Scientist: This site on a VanZ-like domain-containing protein from Novosphingobium sets greasy helical surfaces beside loops carrying lysine and arginine. How does a 90-residue minibinder cover the first while accommodating the second?

The target is: MKFVHQYERAINWIVAQCPAPDKFAHTYAGLTIWLLTAIVMKKKLSSNWPLAMVVIFEVGNEYIDRLAHGSWNWHDTIWDAVATLFWPFVLCFAMRLRPAIRG

The starting binder is: SIPMIQSFIAQIPMVIQIITPVLDFMKQLKKAAEAELDKLGGDSPEAKELKDYIDFLEENIDTAEDMIEFLEEMKKIAEKKLEKAEKASN

The two are predicted to dock like this:
């Protein structure tokens, strides 16, 4: 069945994208901002609004890093973004899909 | 790969540790909002705002609890994948 194969591929992809342990500070910051933004903005954790704010935070942080260094290191930017955004995106989409998967 | 699966499994408790204090904070906010609503009485604009905020907190508390349950399920799935991968490497 296509859905079973797609589910297995999604899990394998999630595991493969999981941020390295040395990026923990970005993981912690991303989750904390995501959770607190939902409370402050009075938005559902499953909605796109808290995710959008974490993305804006990450882009702003990388822009500030660019100003400080005078150049753009795409390798570090990509992995910092992955570390910051990984768990908020995984959890947000999982919470949207769990009723359909379980039901 | 085995190292990637191990890293994924190790991160799940860290994610739960971040969610848990925020979940507890939302529960405390709900208790405080319920106490304030009891003091107001009636259907004032302030009471309506508190009722809406309590409903919002209840929904997000339920979502956060569901997140923890999902993380526990994913950890179990990843542990089974790790066991299978370790047997295949022997």
């Amino acid at each position: 069945m296509k859905f079973v194969h797609q589910y297995e591929r999604a899990i394998n992809w999630i595991v493969a994208q999981c941020p390295a342990p040395d990026k923990f500070a970005h993981t912690y910051a991303g989750l904390t901002i995501w959770l607190l933004t939902a409370i402050v903005m009075k938005k559902k954790l499953s909605s796109n609004w808290p995710l959008a704010m974490v993305v804006i935070f990450e882009v702003g942080n990388e822009y500030i890093d660019r100003l400080a260094h005078g150049s753009w290191n795409w390798h570090d930017t990509i992995w910092d973004a992955v570390a910051t955004l990984f768990w908020p995106f995984v959890l947000c989409f999982a919470m949207r899909l769990r009723p359909a998967i379980r039901g | 790969s085995i190292p990637m699966i191990q890293s994924f499994i190790a991160q799940i408790p860290m994610v739960i540790q971040i969610i848990t204090p925020v979940l507890d904070f939302m529960k405390q906010l709900k208790k405080a909002a319920e106490a304030e609503l009891d003091k107001l009485g009636g259907d004032s604009p302030e009471a309506k705002e508190l009722k809406d905020y309590i409903d919002f907190l209840e929904e997000n508390i339920d979502t956060a609890e569901d997140m923890i349950e999902f993380l526990e399920e994913m950890k179990k799935i990843a542990e089974k994948k790790l066991e299978k991968a370790e047997k295949a490497s022997n």

Colleague: Its first helix lies along the target's Phe24, Leu31 and Trp87, and its second runs from the target's Lys42 loop past Met95 and Arg98. All structures here are computed, and shifts in binding are a model's predictions for each mutant's interface, not measurements.

Scientist: Take the binder's first helix. What about leucine in place of Phe8 and alanine in place of Val15?

Colleague: That ranks about the same, so the starting design remains the current lead. Leu8 keeps the target's Val15, Cys18 and Trp87 but loses Ile14, and Ala15 only grazes the target's Leu31. The binder's Gln11 and Ile12 now pack against Trp87, perhaps compensating.

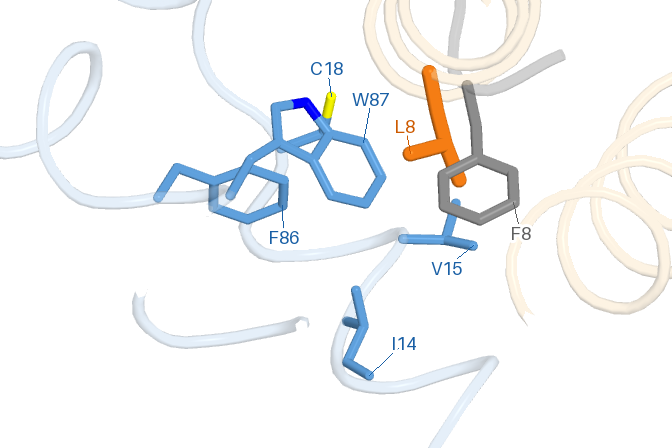
Leucine in place of Phe8 near the target's Val15, Cys18 and Trp87, with the old side chain gray, the new orange and target residues blue. The close-ups each come from a single predicted structure, whose polar contacts are dashed; some don't hold up in repeat predictions, and the text doesn't count them.

Scientist: And arginine in place of Asn60, in the second helix?

Colleague: It ranks far worse and is dropped. Asn60 hydrogen-bonds to the target's backbone at Lys43 and Leu45, while the mutant cannot be placed with confidence. A long, positive side chain probably suits this lysine-rich loop poorly.

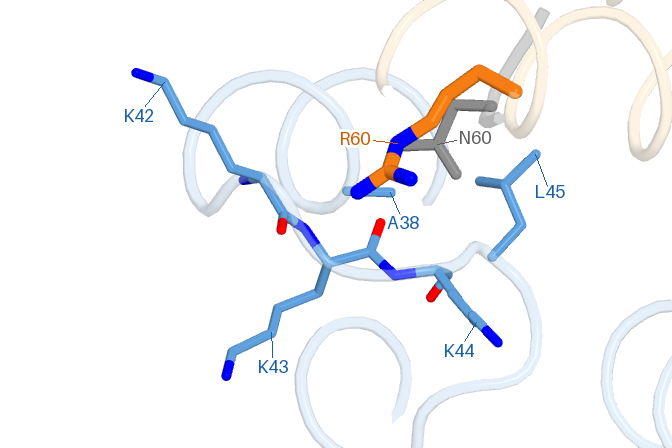
Arginine in place of Asn60, with the target's Lys42 through Leu45.

Scientist: What of alanine in place of Val22, with aspartate in place of Thr63?

Colleague: The pair ranks better and becomes the current lead. Ala22 still touches the target's Leu35. Where Thr63 rested on the target's Met95, Asp63 hydrogen-bonds to Ser46 and forms a salt bridge with Arg98. Those bonds are a plausible cause, though neither change is tested alone.

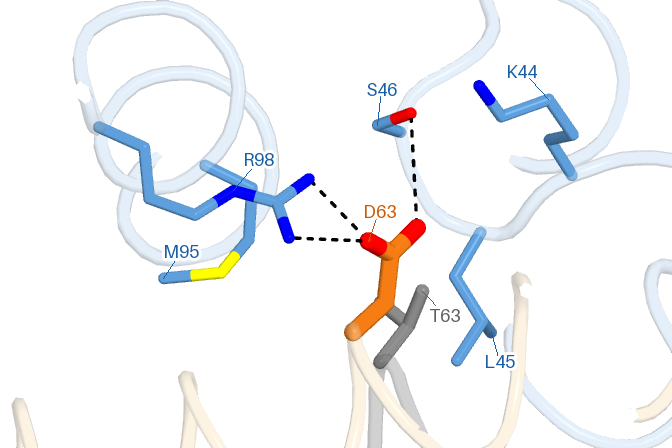
Aspartate in place of Thr63, with the target's Ser46, Met95 and Arg98.

Scientist: How about tyrosine in place of Phe8 and glycine in place of Ala64?

Colleague: This mutant ranks worse, so we leave it. Of Phe8's target partners, Tyr8 keeps only Trp87, and Gly64 loses a faint touch on the target's Leu45. The added hydroxyl may fit badly, or glycine may loosen the helix.

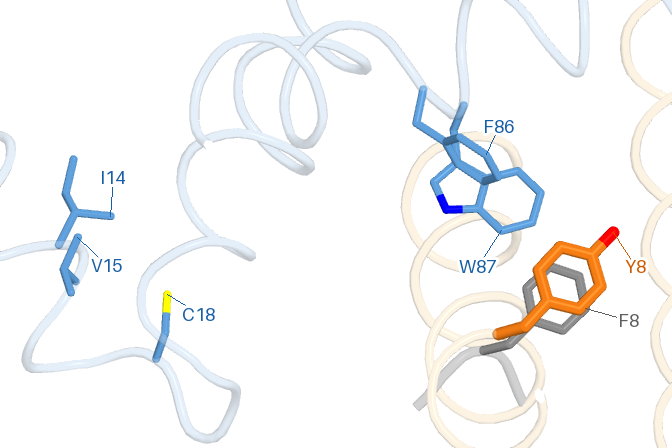
Tyrosine in place of Phe8, with the target's Ile14, Val15, Cys18 and Trp87.

Scientist: Suppose we put tryptophan in place of both Phe8 and Ile77?

Colleague: It ranks worse and is set aside. Phe8's hydrophobic contacts and Ile77's packing on the target's Tyr7 give way to an uncertain pose. Either large ring might crowd the interface.

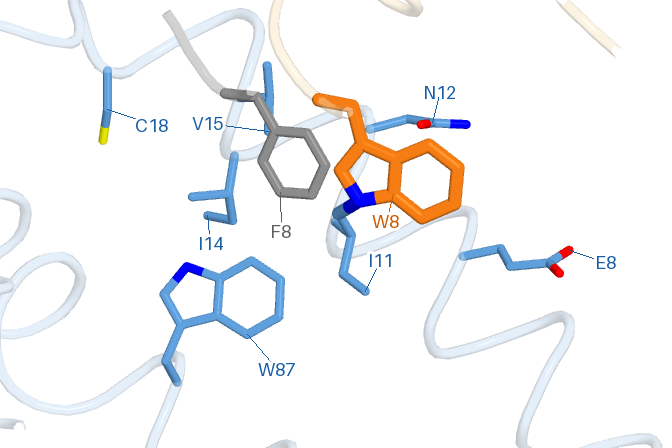
Tryptophan in place of Phe8, with the target's Ile11, Ile14, Val15 and Trp87.

Scientist: What does asparagine in place of Ser7 do?

Colleague: It ranks better, and the current lead adopts it. Like serine, Asn7 rests on the target's Pro21, but it also hydrogen-bonds to the backbone of Pro19. Its longer amide side chain seems able to reach that loop carbonyl.

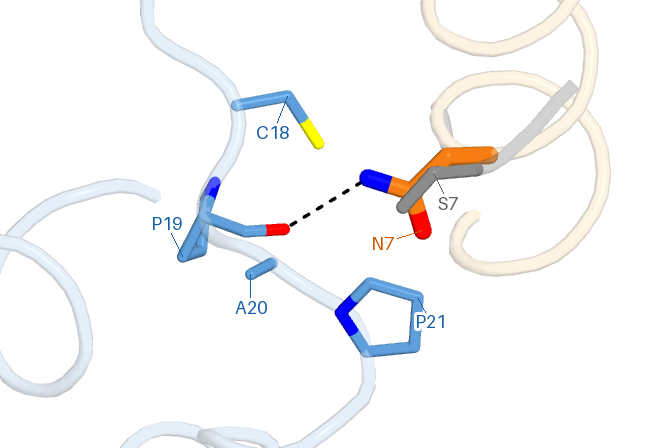
Asparagine in place of Ser7, with the target's Pro19 and Pro21.

Scientist: Then glycine in place of Ala22, with isoleucine in place of Phe56?

Colleague: The ranking hardly moves, and neither is kept. Gly22 leaves the target's Leu35 and just brushes Ile39. Ile56 packs on the target's Lys42 and Lys43 as the ring did, suggesting their carbon chains accept either shape.

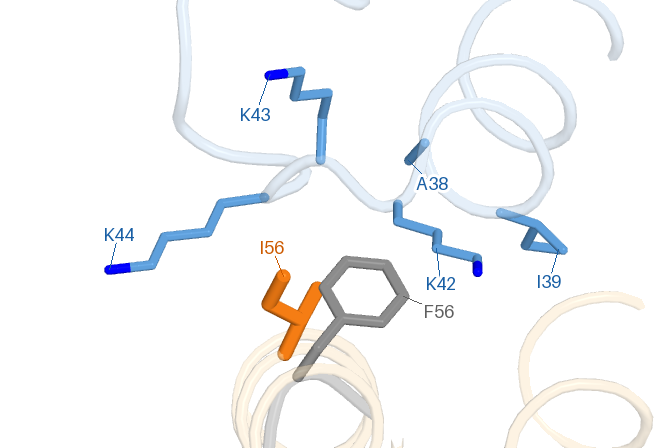
Isoleucine in place of Phe56, with the target's Lys42 and Lys43.

Scientist: And glutamine in place of Met4, with phenylalanine in place of Met67?

Colleague: Together they rank far worse and are discarded. Gln4 largely loses methionine's contact with the target's Ala16. Phe67 keeps the target's Trp34, Leu45, Leu91 and Met95, but the binder's Asp63 loses its salt bridge. A rigid ring may shift the helix, though either change could be responsible.

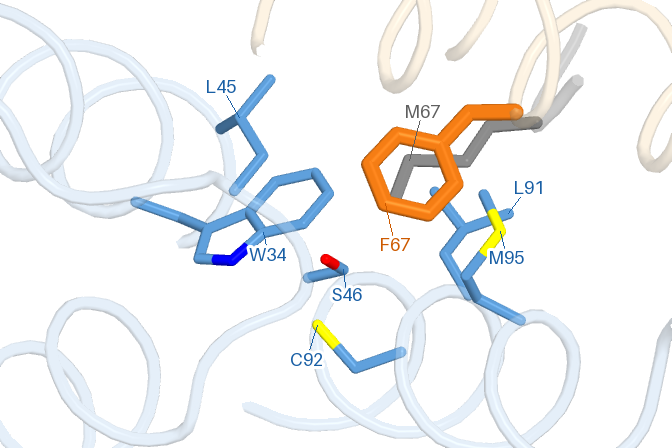
Phenylalanine in place of Met67, with the target's Trp34, Leu45, Leu91 and Met95.

Scientist: What about serine in place of Asp66 and tyrosine in place of Leu71?

Colleague: That ranks far worse, leaving the current lead intact. Ser66 touches the target's Arg98 but cannot form aspartate's salt bridge. Tyr71 meets the target's Trp87 and Leu91 as leucine did, while the binder's Asp63 loses its hydrogen bond. Lost charge pairing or added bulk could explain it.

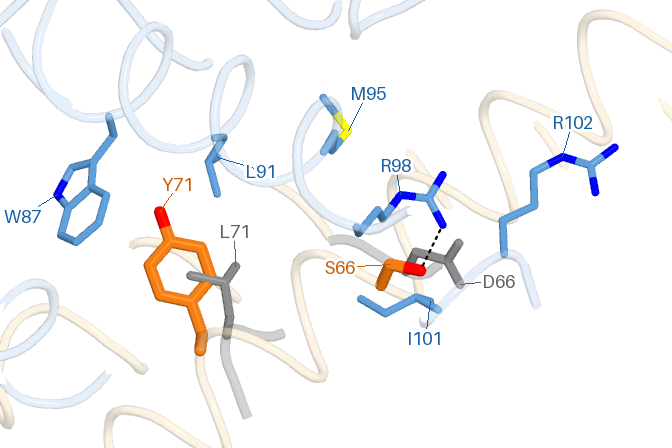
Serine in place of Asp66 and tyrosine in place of Leu71, with the target's Trp87, Leu91 and Arg98.

Scientist: How does leucine in place of Ala64 fare?

Colleague: It ranks about level and is not adopted. Alanine only skimmed the target's Leu45, whereas leucine packs on both Leu35 and Leu45. The binder's Asn60 loses its bond to the target's Lys43, which may offset the gain.

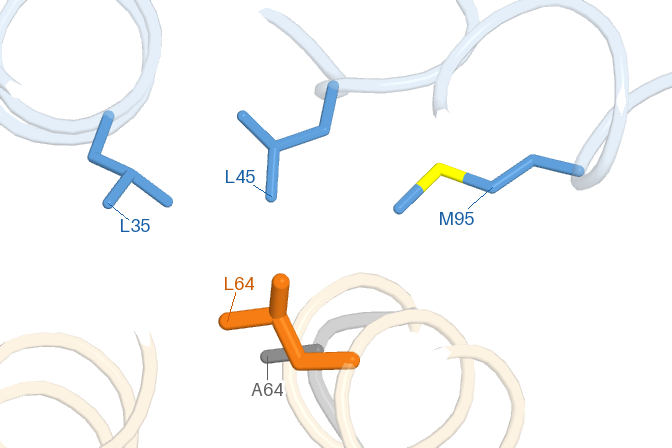
Leucine in place of Ala64, with the target's Leu35 and Leu45.

Scientist: And alanine in place of Asp63, with phenylalanine in place of Lys81?

Colleague: This one ranks far worse and is dropped. In the current lead, Asp63 bonds to the target's Ser46 and Arg98, and Lys81 to its Glu8 and Asn12. Neither replacement can make those bonds, and no reliable pose emerges, so we cannot divide the blame.

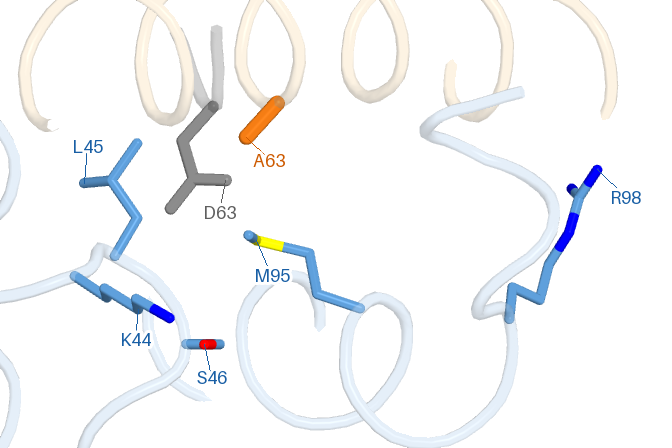
Alanine in place of Asp63, with the target's Lys44, Ser46 and Arg98.

Scientist: What happens with glutamate in place of Asn7?

Colleague: It ranks worse, so asparagine stays. Glu7 still touches the target's Pro21 but loses the bond to Pro19. A carboxylate has no hydrogen to offer a carbonyl, which supports the idea that this position benefits from a donor with enough reach.

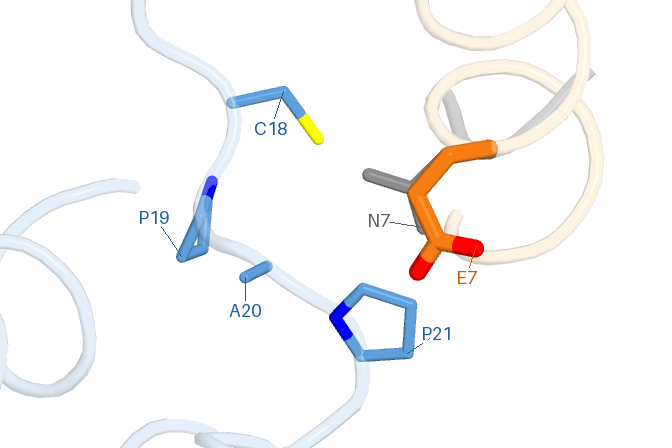
Glutamate in place of Asn7, with the target's Pro19 and Pro21.

Scientist: And aspartate in place of Asn60?

Colleague: The ranking is essentially unchanged, and we keep Asn60. Aspartate retains the bond to the target's Leu45 backbone and the contact with Lys44, but loses the bond to Lys43. Negative charge beside these lysines may compensate.

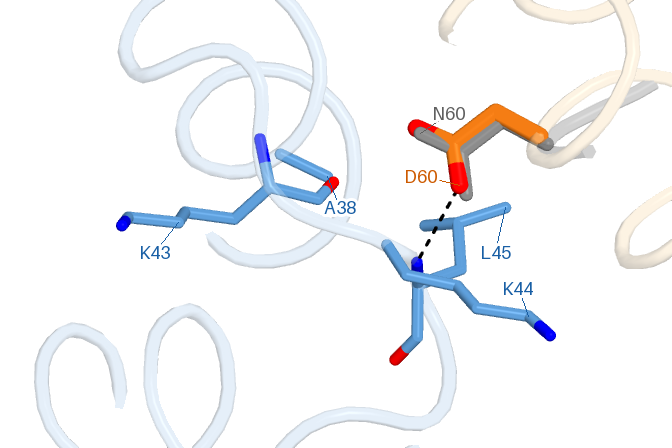
Aspartate in place of Asn60, with the target's Lys43, Lys44 and Leu45.

Scientist: What about arginine in place of Asn60, now on the current lead?

Colleague: Again it ranks far worse and is rejected. Asparagine's backbone bonds give way to no dependable pose. Since aspartate is tolerated, arginine's length, charge or both are the likely trouble.

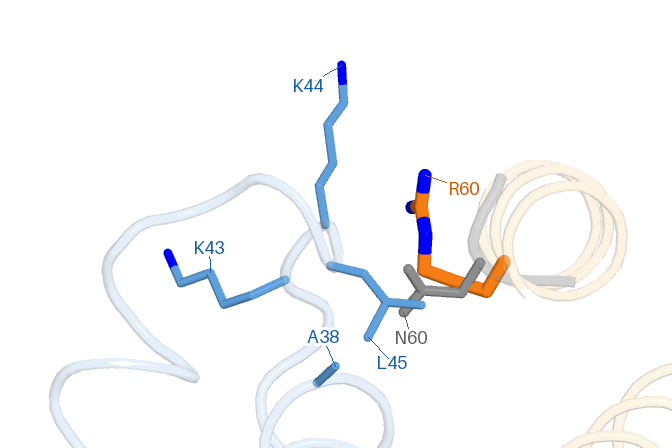
Arginine in place of Asn60, with the target's Ala38, Lys43, Lys44 and Leu45.

Scientist: Does leucine in place of Ile77 matter?

Colleague: It ranks about the same, so Ile77 remains. Isoleucine lightly touches the target's Tyr7 and Ile11, while leucine packs on Tyr7. This edge seems to accept either branching pattern.

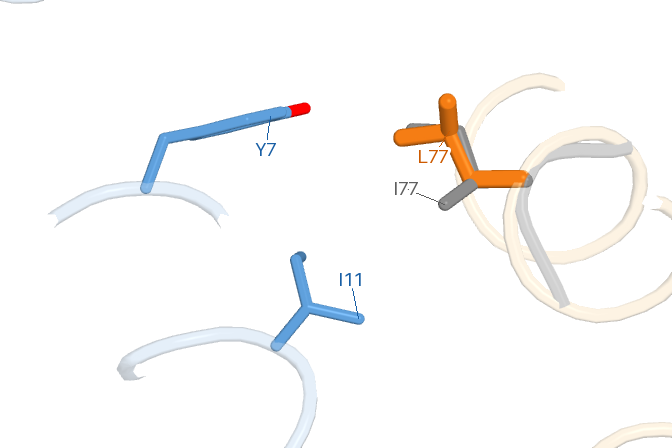
Leucine in place of Ile77, with the target's Tyr7 and Ile11.

Scientist: How about leucine in place of Ala22 and methionine in place of Leu29?

Colleague: The mutant ranks worse and is not kept. Leu22 reaches the target's Ile39 as well as Leu35, but Met29 loses a light touch on Ile39, and the binder's Phe25 loses its packing there. The larger residue at 22 may displace its neighbors.

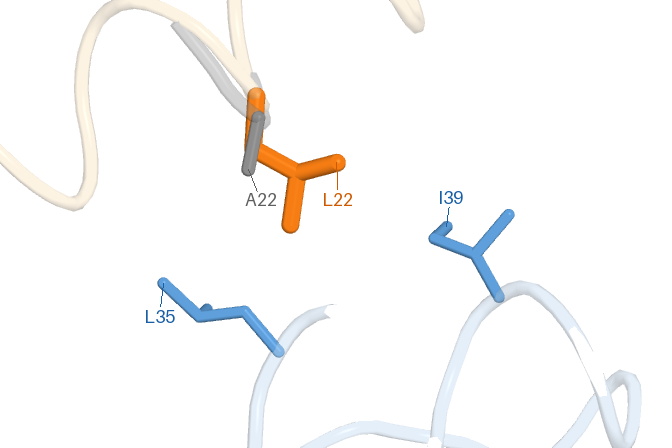
Leucine in place of Ala22, with the target's Leu35 and Ile39.

Scientist: And tyrosine in place of Phe56, with arginine in place of Glu69?

Colleague: They rank about even with the current lead, which stands. Tyr56 keeps the lysine packing and adds hydrogen bonds to the target's backbone at Ala38 and Lys43. Arg69 gives up glutamate's salt bridge to the target's Arg102, so gains and losses may cancel.

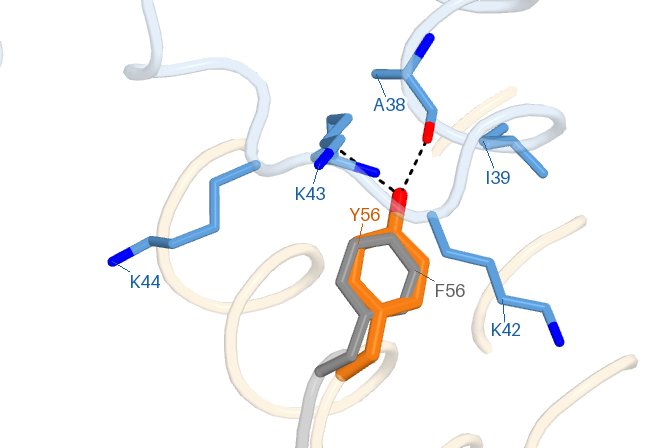
Tyrosine in place of Phe56, with the target's Ala38, Lys42 and Lys43.

Scientist: What of glycine in place of Phe8, with leucine in place of Ala64?

Colleague: It ranks better and becomes the current lead. Leu64 again packs on the target's Leu35 and Leu45, while Gly8 gives up the ring's packing and only grazes the target's Val15 and Cys18. Leu64 alone made little difference, so glycine appears to tip the balance, at least alongside it. The contacts don't explain why, though less bulk might let the helices settle differently.

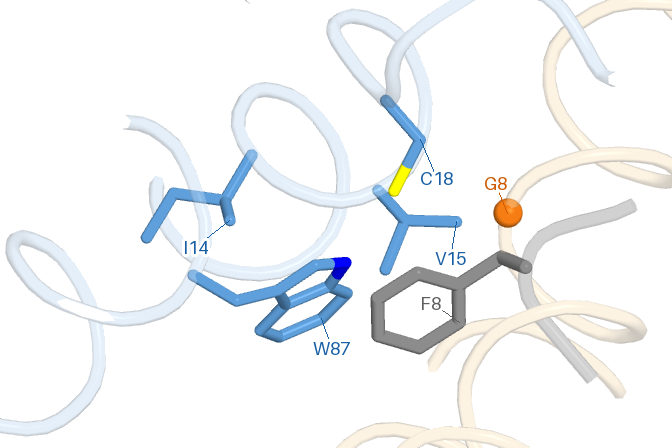
Glycine in place of Phe8, with the target's Ile14, Val15, Cys18 and Trp87.

Scientist: Which design is best overall?

Colleague: That last mutant, carrying Asn7, Gly8, Ala22, Asp63 and Leu64. It ranks far better than the start, with a confidently predicted interface.

Its sequence is: SIPMIQNGIAQIPMVIQIITPALDFMKQLKKAAEAELDKLGGDSPEAKELKDYIDFLEENIDDLEDMIEFLEEMKKIAEKKLEKAEKASN

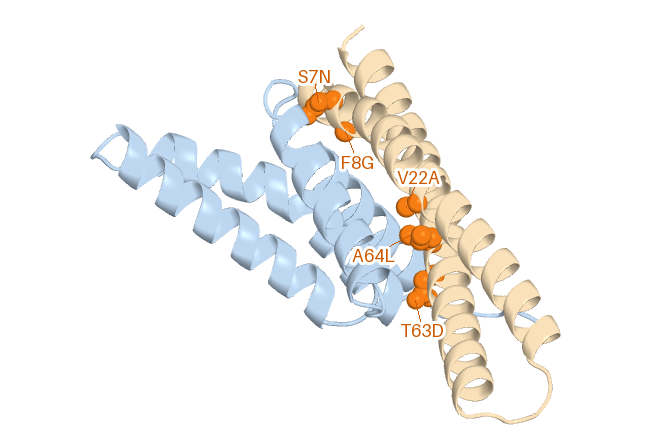
The whole final complex, with the target pale blue, the binder pale orange and side chains that differ from the start as orange spheres.

Scientist: So what does this target want from a binder?

Colleague: The predictions favor a hydrophobic middle bordered by short polar groups and acids. The binder's Met14, Val15, Ile18, Leu64, Met67 and Leu71 cover the target's Phe24, Leu31, Leu35, Trp87, Leu91 and Met95. At the loops, they favor amides at binder positions 7 and 11 for the target's Pro19 backbone, asparagine or aspartate at 60 for its Leu45 backbone, and a sizable, largely nonpolar residue at 56 against its lysines.

Acids at binder positions 66 and 73 pair with the target's Arg98. Aspartate at 63 also looks favored, although in the final model it rests on the target's Met95 without its earlier bonds. Small residues at 8 and 22 appear in improved designs, each alongside another change.

The predictions most clearly disfavor arginine at 60, and also glutamate at 7. Larger aromatics at 8, 67, 71 or 77 and leucine at 22 call for caution, though they appear only in paired changes.